The target is a FAS-associated factor 2-like protein from the fish order Cypriniformes; the sequence shown may be one domain of it. The binder is a minibinder of 63 residues, built around two long helices.

Target sequence: MEDTADSTVVLQQWRSLRQEQDKEFEQSLMADREKEMRHQYLEAQEKSRLQVIEDRRKRIANHEEPIDGVPIKFKFPNGMEKIRKFILSETIQILFDFVGQDDLSSEVFYVQDATSSTPLENNLSGTLNDYNIQGHSTLYVVWVSPMDENEASIQVNSGEFNFTSFLFQPVACIITT

Starting binder sequence: NSLKKMVLSMYNIIKKQYKQNLKAAGGSPAIVKLTEKVFIMQVKKLAKFAKKKLKKLKKKKHQ

Predicted starting complex, target first:
């Protein structure tokens, strides 16, 4: 009777230890997968950004700077300044392609005159005239970090492991720390 | 744990860009306002991403 009870406790202790060892092994495998998925995600975002920049460069290469254009100055976030002449009846895409050929550019960005209340996103259509862009003006460039997750080629896959217990308040917690 | 680390990595990228844009604004009120709007927009997108992934994890438990 007492030996049977002791044998039962020992068996339960062995089962508990084996379950813990299996859990630790699975956690180690998941940690390796997590590191690789983060790396692939970051690489995919960088590849997408570089492709967008190359496309902008190809488009702007077909549009020589007009001799009769009006000069517009751009102030970039890294402190660099660039000036290019534009014909104000030309498509505003030319302006966005000129700005967005920069190696540090993002897929989405804004330009804004410091005296204007209206930022211009790089997906606008129309002409420079349509947005009251004037010669000899200065436009500030604002980059937007890459956050378009719907286009990412790599997705996080959870498998059998339970992630729910560690994902409470992910953004609020991150902001406060 | 993987999702939390990914979200933190993405937040750090957003924060770094925010600081750079803010420094370049040079105190211009309009450009500071735009810079803050961009930061808030990106943090909201990150929150939506994290929430979407959390929902998927809840639906797939015990598969």
């Amino acid at each position: 009777m007492e030996d049977t009870a002791d044998s039962t406790v020992v068996l339960q202790q062995w089962r508990s230890l084996r379950q813990e060892q299996d859990k630790e092994f699975e956690q180690s495998l998941m940690a390796d997968r997590e590191k690789e998925m983060r790396h692939q995600y970051l690489e995919a975002q960088e590849k997408s950004r570089l492709q967008v920049i190359e496309d902008r460069r190809k488009r702007i290469a077909n549009h020589e700077e007009p001799i009769d254009g009006v000069p517009i100055k751009f102030k970039f976030p890294n402190g660099m300044e660039k000036i290019r002449k534009f014909i104000l009846s030309e498509t505003i895409q030319i302006l966005f392609d000129f700005v967005g050929q920069d190696d540090l550019s993002s897929e989405v960005f804004y330009v804004q005159d410091a005296t204007s209340s209206t930022p211009l996103e790089n997906n606008l259509s129309g002409t420079l005239n349509d947005y009251n862009i004037q010669g000899h003006s200065t436009l500030y460039v604002v980059w937007v970090s890459p956050m378009d997750e719907n286009e990412a080629s790599i997705q996080v896959n959870s498998g059998e492991f339970n992630f729910t217990s560690f994902l409470f308040q992910p953004v609020a917690c991150i902001i406060t720390t | 744990n993987s999702l939390k680390k990914m979200v933190l990595s993405m937040y750090n990228i957003i924060k770094k860009q925010y600081k750079q844009n803010l420094k370049a604004a040079g105190g211009s009120p309009a450009i500071v306002k735009l810079t803050e709007k961009v930061f808030i927009m990106q943090v909201k997108k990150l929150a939506k991403f994290a929430k979407k992934k959390l929902k998927k994890l809840k639906k797939k438990k015990h598969q």

The site poses a mixed chemical problem. One part is a target helix bearing charged side chains, Glu34 and Arg38, close to the aromatic Tyr41. Another is a run of strands and loops rich in apolar and aromatic surface: Pro77, Tyr110, Pro119, Tyr140, Val142, Trp143, Val144 and Met147. A third is a greasy patch around Phe166 and Leu167. In the starting model, binder helix 1 reached the target helix and Trp143, while helix 2 laid Ile31, Leu34 and Val38 along the strands. A binder here must satisfy charge at one end and cover grease at the other.

All structures and binding effects described here were computed, and none was measured. Each mutant was compared with the template, the best design up to that point, and replaced it only when predicted to bind better.

## Mutant 1: positions 3, 38, 49 and 57

This mutant combined four swaps: tyrosine in place of Leu3, phenylalanine in place of Val38, valine in place of Phe49 and valine in place of Leu57. In the template, Leu3 lay against target Leu167, which Leu57 only grazed. Val38 sat between target Tyr110 and Val144, and Phe49 rested on Glu149.

Binding was predicted to deteriorate greatly versus the template, which stayed in place. The model no longer settled on a trustworthy arrangement, so no new contacts can be read. The bulkier phenylalanine may have crowded the strand surface, but the four swaps cannot be separated.

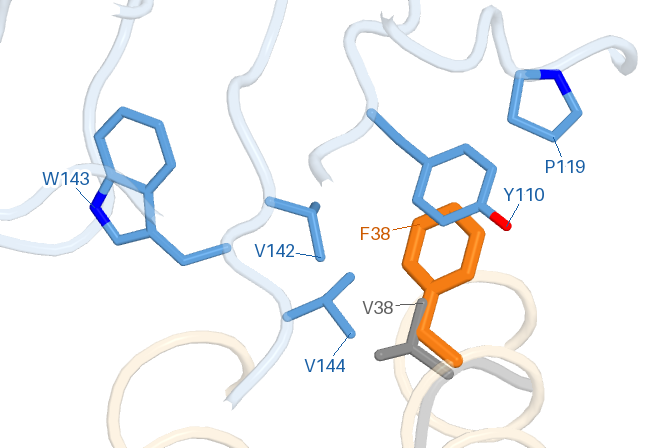
Phenylalanine (orange) in place of the binder's Val38 (gray), laid onto the template's pose near target Tyr110, Pro119, Val142, Trp143 and Val144 (blue). Dashes in these pictures mark polar contacts in a single prediction; the text counts only contacts that most of the models share.

## Mutant 2: position 11

The single swap was phenylalanine in place of Tyr11, a helix 1 residue with no lasting contact to the target.

The swap was a predicted loss for binding, and the template was kept. Phe11 now met target Phe166, joined there by the binder's Val43, Leu46 and Ala47. The pose had shifted, however, and Lys5 lost Arg38 while Met10 lost Tyr41. Removing the tyrosine's polar hydroxyl probably favored the greasy patch, at the expense of contacts on the target helix.

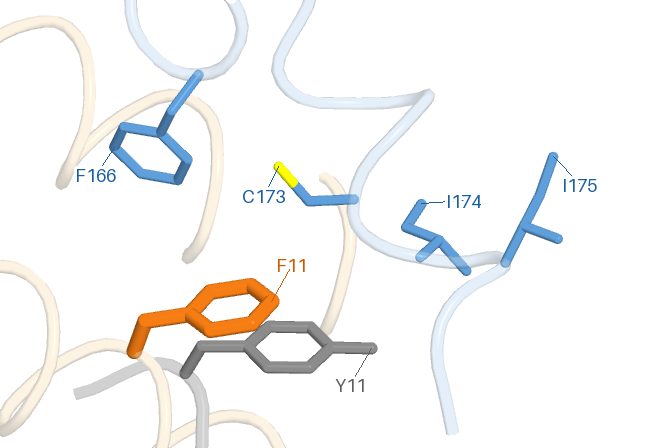
Phenylalanine in place of the binder's Tyr11, with target Phe166, Cys173, Ile174 and Ile175.

## Mutant 3: positions 3, 25, 47 and 63

Four swaps came together: glutamine in place of Leu3, methionine in place of Ala25, leucine in place of Ala47 and asparagine in place of Gln63. Leu3 covered target Leu167, and Ala25 brushed Tyr140. Ala47 and Gln63 had no steady partner.

Introduced into this binder, the set was predicted to be a severe setback for binding, and the template stood. The complex could not be modelled with confidence. Polar glutamine is a poorer match than leucine for Leu167, which may have contributed, though the other swaps may matter as much.

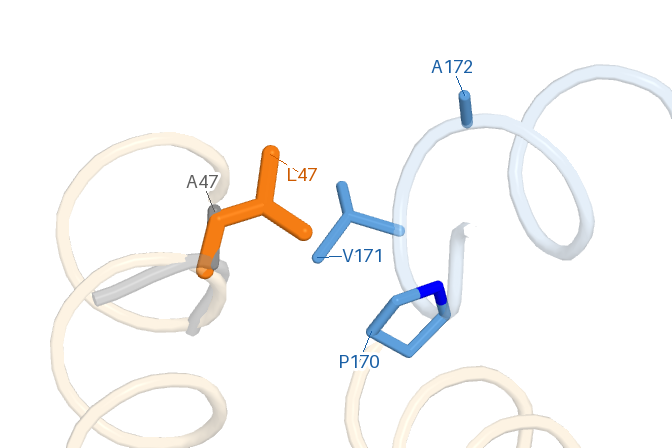
Leucine in place of the binder's Ala47, laid onto the template's pose near target Pro170, Val171 and Ala172.

## Mutant 4: position 34

Here aspartate stood in place of Leu34. This leucine, on helix 2, touched target Tyr110, Gln112, Pro119 and Val142.

Binding to the target dropped sharply, per the model, and the template was unchanged. No dependable pose remained. With only one swap, the effect belongs to position 34: a negative charge was probably a poor substitute for an apolar side chain on this largely uncharged surface.

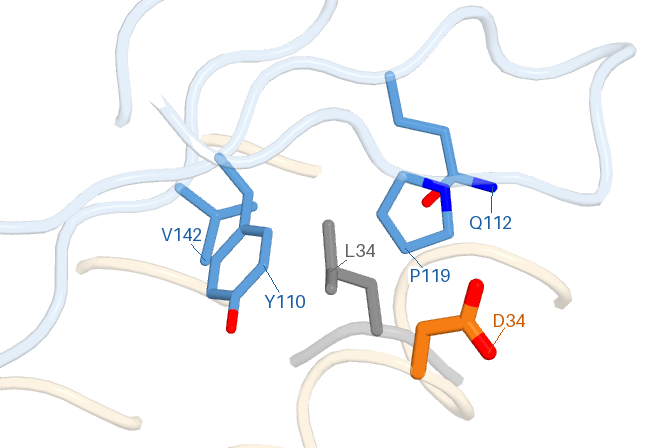
Aspartate in place of the binder's Leu34, laid onto the template's pose near target Tyr110, Gln112, Pro119 and Val142.

## Mutant 5: positions 6, 17, 42 and 46

The swaps were glutamine in place of Met6, tryptophan in place of Gln17, arginine in place of Gln42 and tyrosine in place of Leu46. Met6 lay on target Arg38, Gln17 on Trp143 and Leu46 on Met147. Gln42 touched Val144 and hydrogen-bonded to the backbone of Ser145.

Binding was predicted to deteriorate greatly versus the template, which was retained. The interface could no longer be placed reliably. All four swaps altered residues in contact, and three brought in larger side chains, so crowding is a plausible cause; no single swap can be blamed.

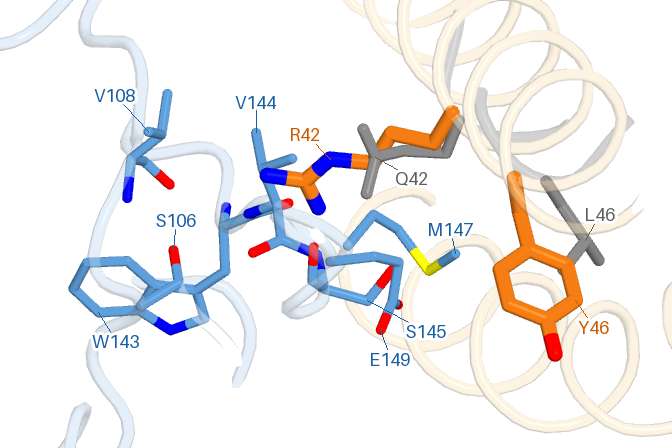
Arginine in place of the binder's Gln42 and tyrosine in place of Leu46, laid onto the template's pose near target Ser106, Val108, Trp143, Val144, Ser145, Met147 and Glu149.

## Mutant 6: position 28

Threonine was placed at Ser28, in the loop between the helices. The serine had only grazed target Ala114.

This swap was a predicted gain for binding, and the mutant became the template. Thr28 settled against Ala114 and formed a hydrogen bond with Tyr140. The pose shifted, and two contacts disappeared: Lys5 with Arg38, and Ile31 with Ala114. Threonine keeps serine's hydroxyl and adds a methyl group, which probably suits a spot with both a small apolar neighbor and a polar partner.

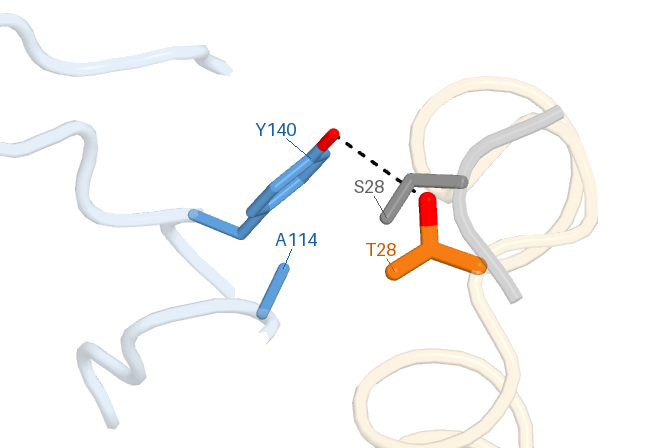
Threonine in place of the binder's Ser28, with target Ala114 and Tyr140.

## Mutant 7: positions 7, 28, 41 and 53

This mutant carried isoleucine in place of Val7, asparagine in place of Thr28, lysine in place of Met41 and isoleucine in place of Lys53. Thr28 held Ala114 and Tyr140 as just described. Met41 skimmed Tyr110 and Val144, while Val7 and Lys53 had no lasting contact.

Introduced into this binder, the set was predicted to be a neutral change for binding, so the template remained. Asn28 kept both the contact with Ala114 and the hydrogen bond to Tyr140, Lys41 still skimmed Tyr110, and Ile31 regained Ala114 as the pose moved. Asparagine is also small and polar, which may be why the loop contacts survived.

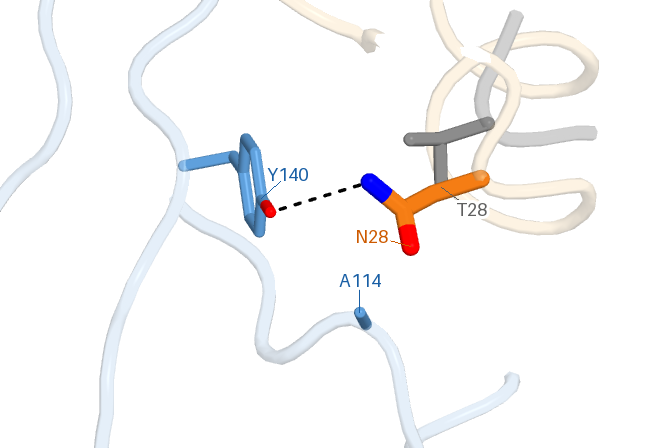
Asparagine in place of the binder's Thr28, with target Ala114 and Tyr140.

## Mutant 8: positions 2, 6, 24 and 37

Four swaps were made: leucine in place of Ser2, leucine in place of Met6, glycine in place of Ala24 and arginine in place of Lys37. Ser2 touched target Glu34 and hydrogen-bonded to it through its own backbone. Met6 lay on Arg38 and Ala24 on Pro77; Lys37 was free.

Binding to the target rose, per the model, and all four swaps entered the template. Leu2 now touched Glu34 and Met37, and Leu6 met Tyr41. Gly24 only skimmed Phe76, Pro77 and Tyr140, and Arg37 brushed Pro119. Elsewhere, Lys5 formed a salt bridge with Glu34. More apolar cover on the target helix probably helped, but the swaps were not tested apart.

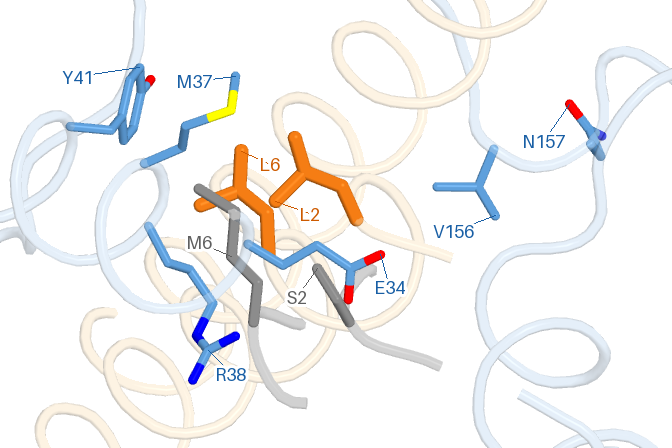
Leucines in place of the binder's Ser2 and Met6, with target Glu34, Met37, Arg38, Tyr41, Val156 and Asn157.

## Mutant 9: positions 9 and 57

Leucine took the place of Ser9, and isoleucine that of Leu57. Ser9 had just reached target Arg38 and Leu42; Leu57 had no steady contact.

Binding was predicted to improve over the template, and both swaps were carried forward. Leu9 lay against Arg38 and Tyr41, while Ile57 remained without a partner. In the shifted pose, Leu2 also reached Met30 and Arg33. Leucine offers more apolar surface than serine, a likely benefit beside Tyr41, although the pair was not split.

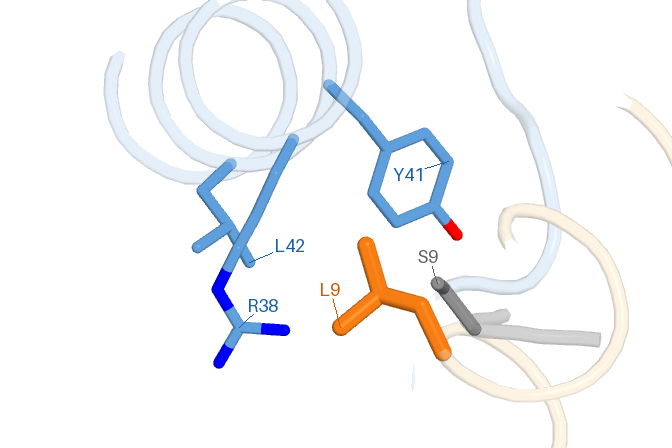
Leucine in place of the binder's Ser9, with target Arg38, Tyr41 and Leu42.

## Mutant 10: position 44

Leucine replaced Lys44, a helix 2 residue with no steady target contact.

The swap was predicted to be binding-neutral, and the template was kept. Leu44 found no partner either, though Leu3 gained Phe163 and Leu8 gained Phe166. Losing a charge that touched nothing on the target probably cost little.

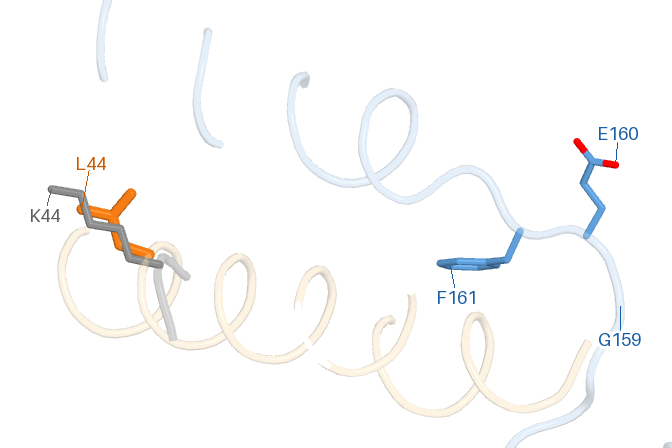
Leucine in place of the binder's Lys44, with target Gly159, Glu160 and Phe161.

## Mutant 11: position 11

Phenylalanine in place of Tyr11 was tried again, now in the newer template. The tyrosine still lacked a lasting target contact.

Introduced into this binder, the swap was predicted to be a neutral change for binding, and the template stayed. The pose moved, but Phe11 made no steady contact, unlike in the earlier background. The same swap can evidently have different predicted effects as its surroundings change.

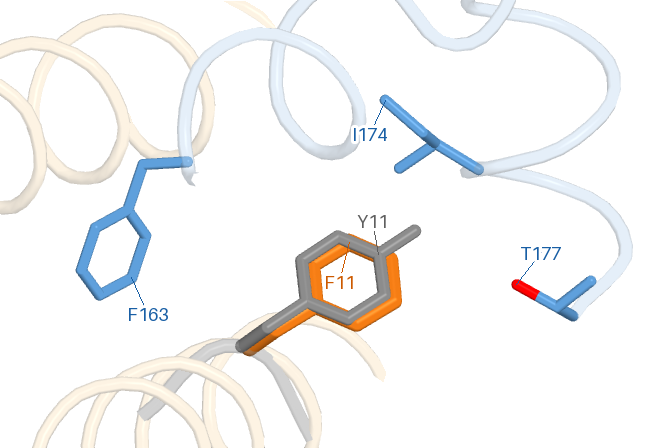
Phenylalanine in place of the binder's Tyr11 in the newer template, with target Phe163, Ile174 and Thr177.

## Mutant 12: positions 6 and 25

Methionine replaced Leu6, and phenylalanine replaced Ala25. Leu6 covered target Met37 and Tyr41; Ala25 merely grazed Tyr140.

Binding to the target dropped, per the model, leaving the template as it was. Met6 kept both of its contacts. Phe25 spread over Lys75, Phe76, Pro77, Tyr140, Val141 and Val142, yet Thr28 lost its hydrogen bond to Tyr140. The bulky ring may have disturbed the neighboring loop, so that added contact did not translate into better predicted binding.

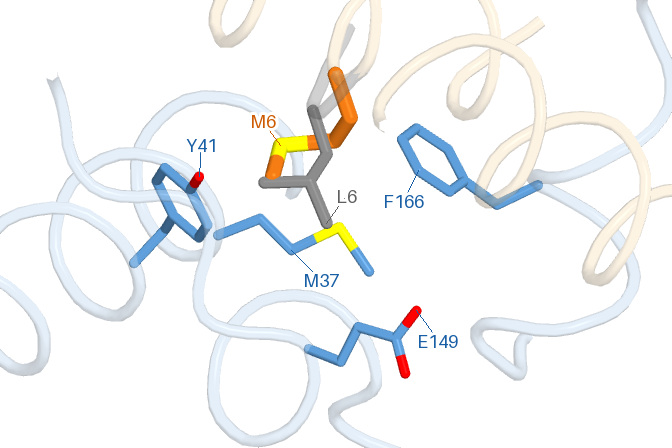
Methionine in place of the binder's Leu6, with target Met37, Tyr41, Glu149 and Phe166.

## Mutant 13: positions 6, 45, 50 and 61

The swaps were tyrosine in place of Leu6, isoleucine in place of Lys45, glutamine in place of Ala50 and tyrosine in place of Lys61. Leu6 touched target Met37 and Tyr41, Lys45 touched Met147 and Ala50 touched Phe166. Lys61 was free.

Binding was predicted to deteriorate versus the template, which was not replaced. Tyr6 kept Tyr41 but lost Met37, and Leu9 and Ile13 both came away from Tyr41. Ile45 held Met147 and added Glu151; Gln50 left Phe166 and only skimmed Ala172, Cys173 and Ile174. Polar glutamine was probably a weaker match for Phe166, but the shares of the four swaps are unknown.

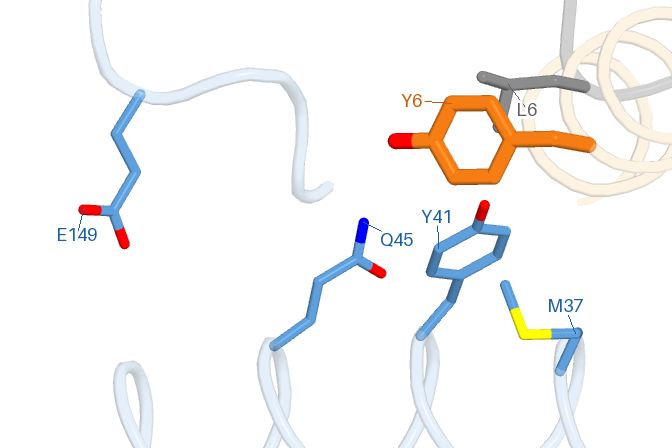
Tyrosine in place of the binder's Leu6, with target Met37, Tyr41, Gln45 and Glu149.

## Mutant 14: position 31

Lysine stood in place of Ile31, which rested on target Gln112 and Tyr140.

The swap was predicted to be a heavy loss for binding, and the template was retained. The model gave no reliable pose. As a lone swap, it points to position 31 itself: a charged side chain probably replaced apolar cover poorly.

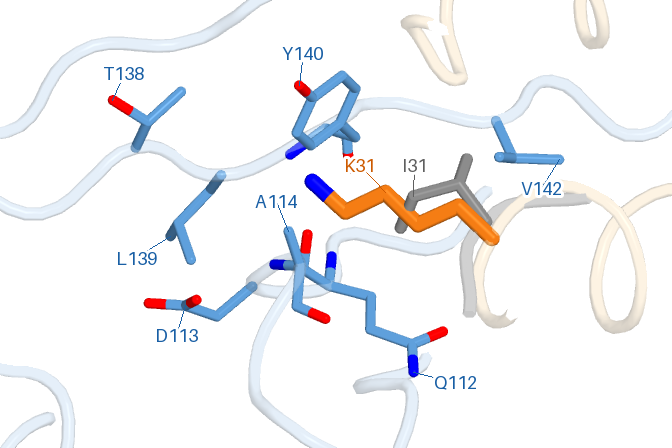
Lysine in place of the binder's Ile31, laid onto the template's pose near target Gln112, Asp113, Ala114, Thr138, Leu139, Tyr140 and Val142.

## Mutant 15: positions 47 and 61

Serine replaced Ala47, and arginine replaced Lys61. Ala47 lay against target Phe161 and Phe166, while Lys61 had no steady contact.

Introduced into this binder, the pair was predicted to be a neutral change for binding, and the template held. Ser47 gave up both phenylalanines and just touched Leu167; Arg61 brushed Ser158. Alanine offers little surface, so its contacts may have been worth little here.

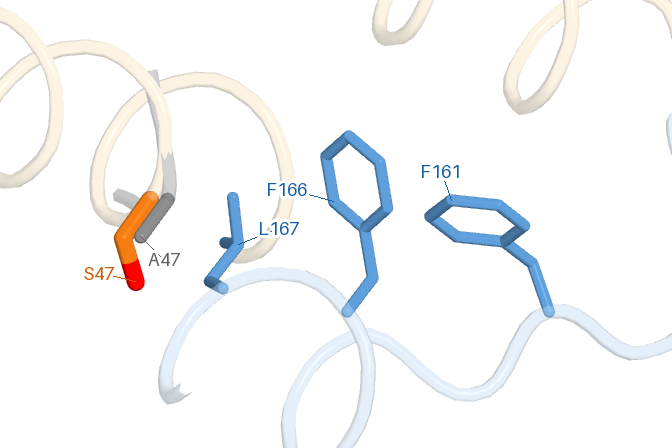
Serine in place of the binder's Ala47, with target Phe161, Phe166 and Leu167.

## Mutant 16: positions 34 and 51

Lysine replaced Leu34, and arginine replaced Lys51. Leu34 touched target Tyr110, Pro119 and Val142; Lys51 lay on Phe161.

Binding to the target dropped steeply, per the model, and the template did not change. No credible arrangement emerged. Lysine, like the aspartate tried earlier, put a charge where leucine had covered apolar surface, the likelier source of trouble, since Lys51 to arginine preserves charge.

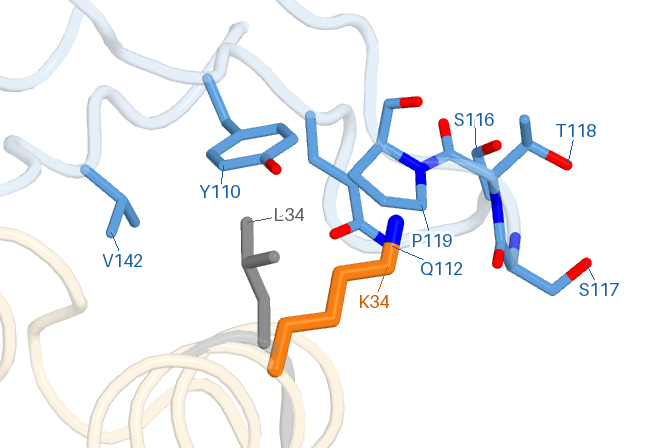
Lysine in place of the binder's Leu34, laid onto the template's pose near target Tyr110, Gln112, Ser116, Ser117, Thr118, Pro119 and Val142.

## Mutant 17: positions 6 and 24

Isoleucine replaced Leu6, and tryptophan replaced Gly24. Leu6 covered target Met37 and Tyr41; Gly24 skimmed Phe76, Pro77 and Tyr140.

Binding was predicted to deteriorate greatly versus the template, which stayed in place. Ile6 kept Met37 but exchanged Tyr41 for Ile154. Trp24 lay over Lys75, Phe76, Pro77 and Tyr140 and hydrogen-bonded to the backbone of Val141. These gains do not explain the large loss; the jump from glycine to tryptophan may have forced the accompanying shift in pose.

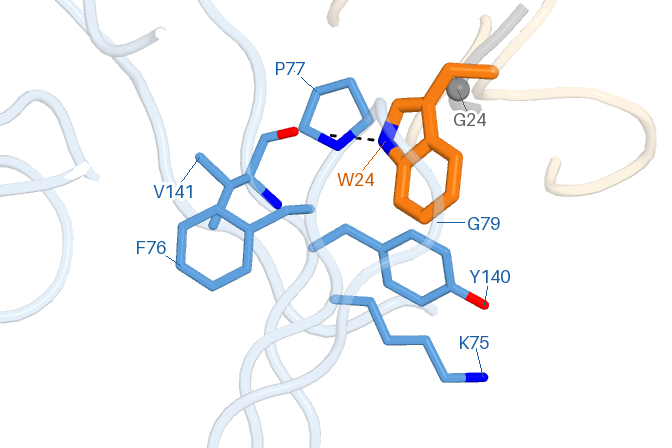
Tryptophan in place of the binder's Gly24, with target Lys75, Phe76, Pro77, Gly79, Tyr140 and Val141.

## Mutant 18: positions 4, 17, 20 and 57

This mutant had tyrosine in place of Lys4, valine in place of Gln17, valine in place of Gln20 and lysine in place of Ile57. Gln17 lay on target Trp143 and Ser145, and Gln20 brushed Pro77. Lys4 and Ile57 had no steady contact.

The set was predicted to be a severe loss for binding, and the template was kept. The model offered no pose worth reading. Valine is shorter than glutamine and lacks its polar group, which may have weakened the contact at Trp143 and Ser145, but the swaps were not separated.

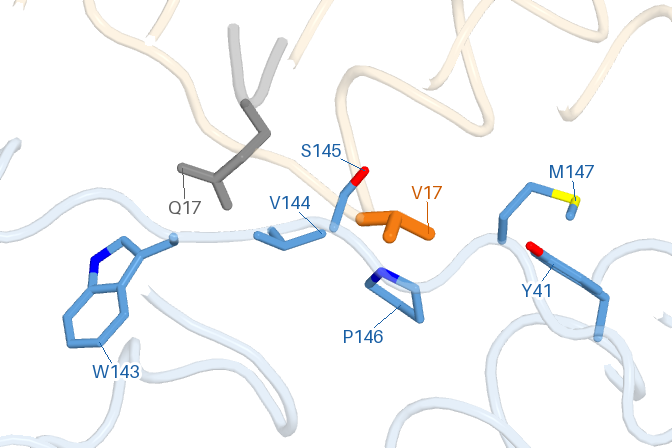
Valine in place of the binder's Gln17, laid onto the template's pose near target Tyr41, Trp143, Val144, Ser145, Pro146 and Met147.

## The finished complex

The best design overall was the template formed by mutant 9. It carried leucine at positions 2, 6 and 9, glycine at 24, threonine at 28, arginine at 37 and isoleucine at 57, and was predicted to bind far better than the starting design.

Final binder sequence: NLLKKLVLLMYNIIKKQYKQNLKGAGGTPAIVKLTERVFIMQVKKLAKFAKKKLKKIKKKKHQ

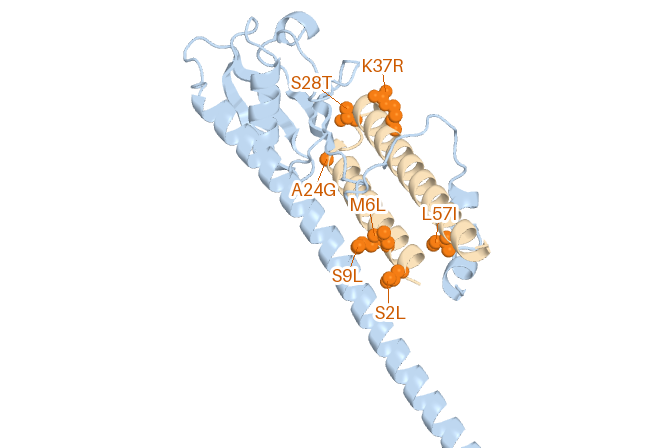
The whole final complex, with the target in pale blue, the binder in pale orange and the side chains that differ from the start as orange spheres.

## What this target wants from a binder

The predictions favor apolar side chains at binder positions 31 and 34, facing target Tyr110, Gln112, Pro119, Tyr140 and Val142. Lysine alone at 31 and aspartate alone at 34 were each heavily unfavorable; lysine at 34, in a pair, agreed. Charge is best avoided at both positions.

Along the target helix, leucines at 2, 6 and 9 cover Met30, Met37, Tyr41 and the apolar parts of Arg33, Glu34 and Arg38, while Lys5 can answer the charge of Glu34. These leucines arrived with other swaps, so their separate worth is unproven. Methionine, tyrosine and isoleucine at 6 all appeared in poorer mutants, again in company.

Loop position 28 favors a small side chain able to hydrogen-bond with Tyr140. Threonine improved on serine by itself, and asparagine held level within a group. Nearby, large aromatics at 24 and 25 gained contacts but came with worse predictions, so bulk there is a risk.

Keeping glutamine at 17 and 42 is the cautious choice, preserving contact with Trp143, Val144 and Ser145; the replacements tried fared badly, though only in groups. Positions 11 and 44, without steady target contacts in the final design, tolerated single swaps there. The broader lesson is to match apolar surface with modest apolar side chains, keep polar groups where they have partners, and not to count added contacts as added binding.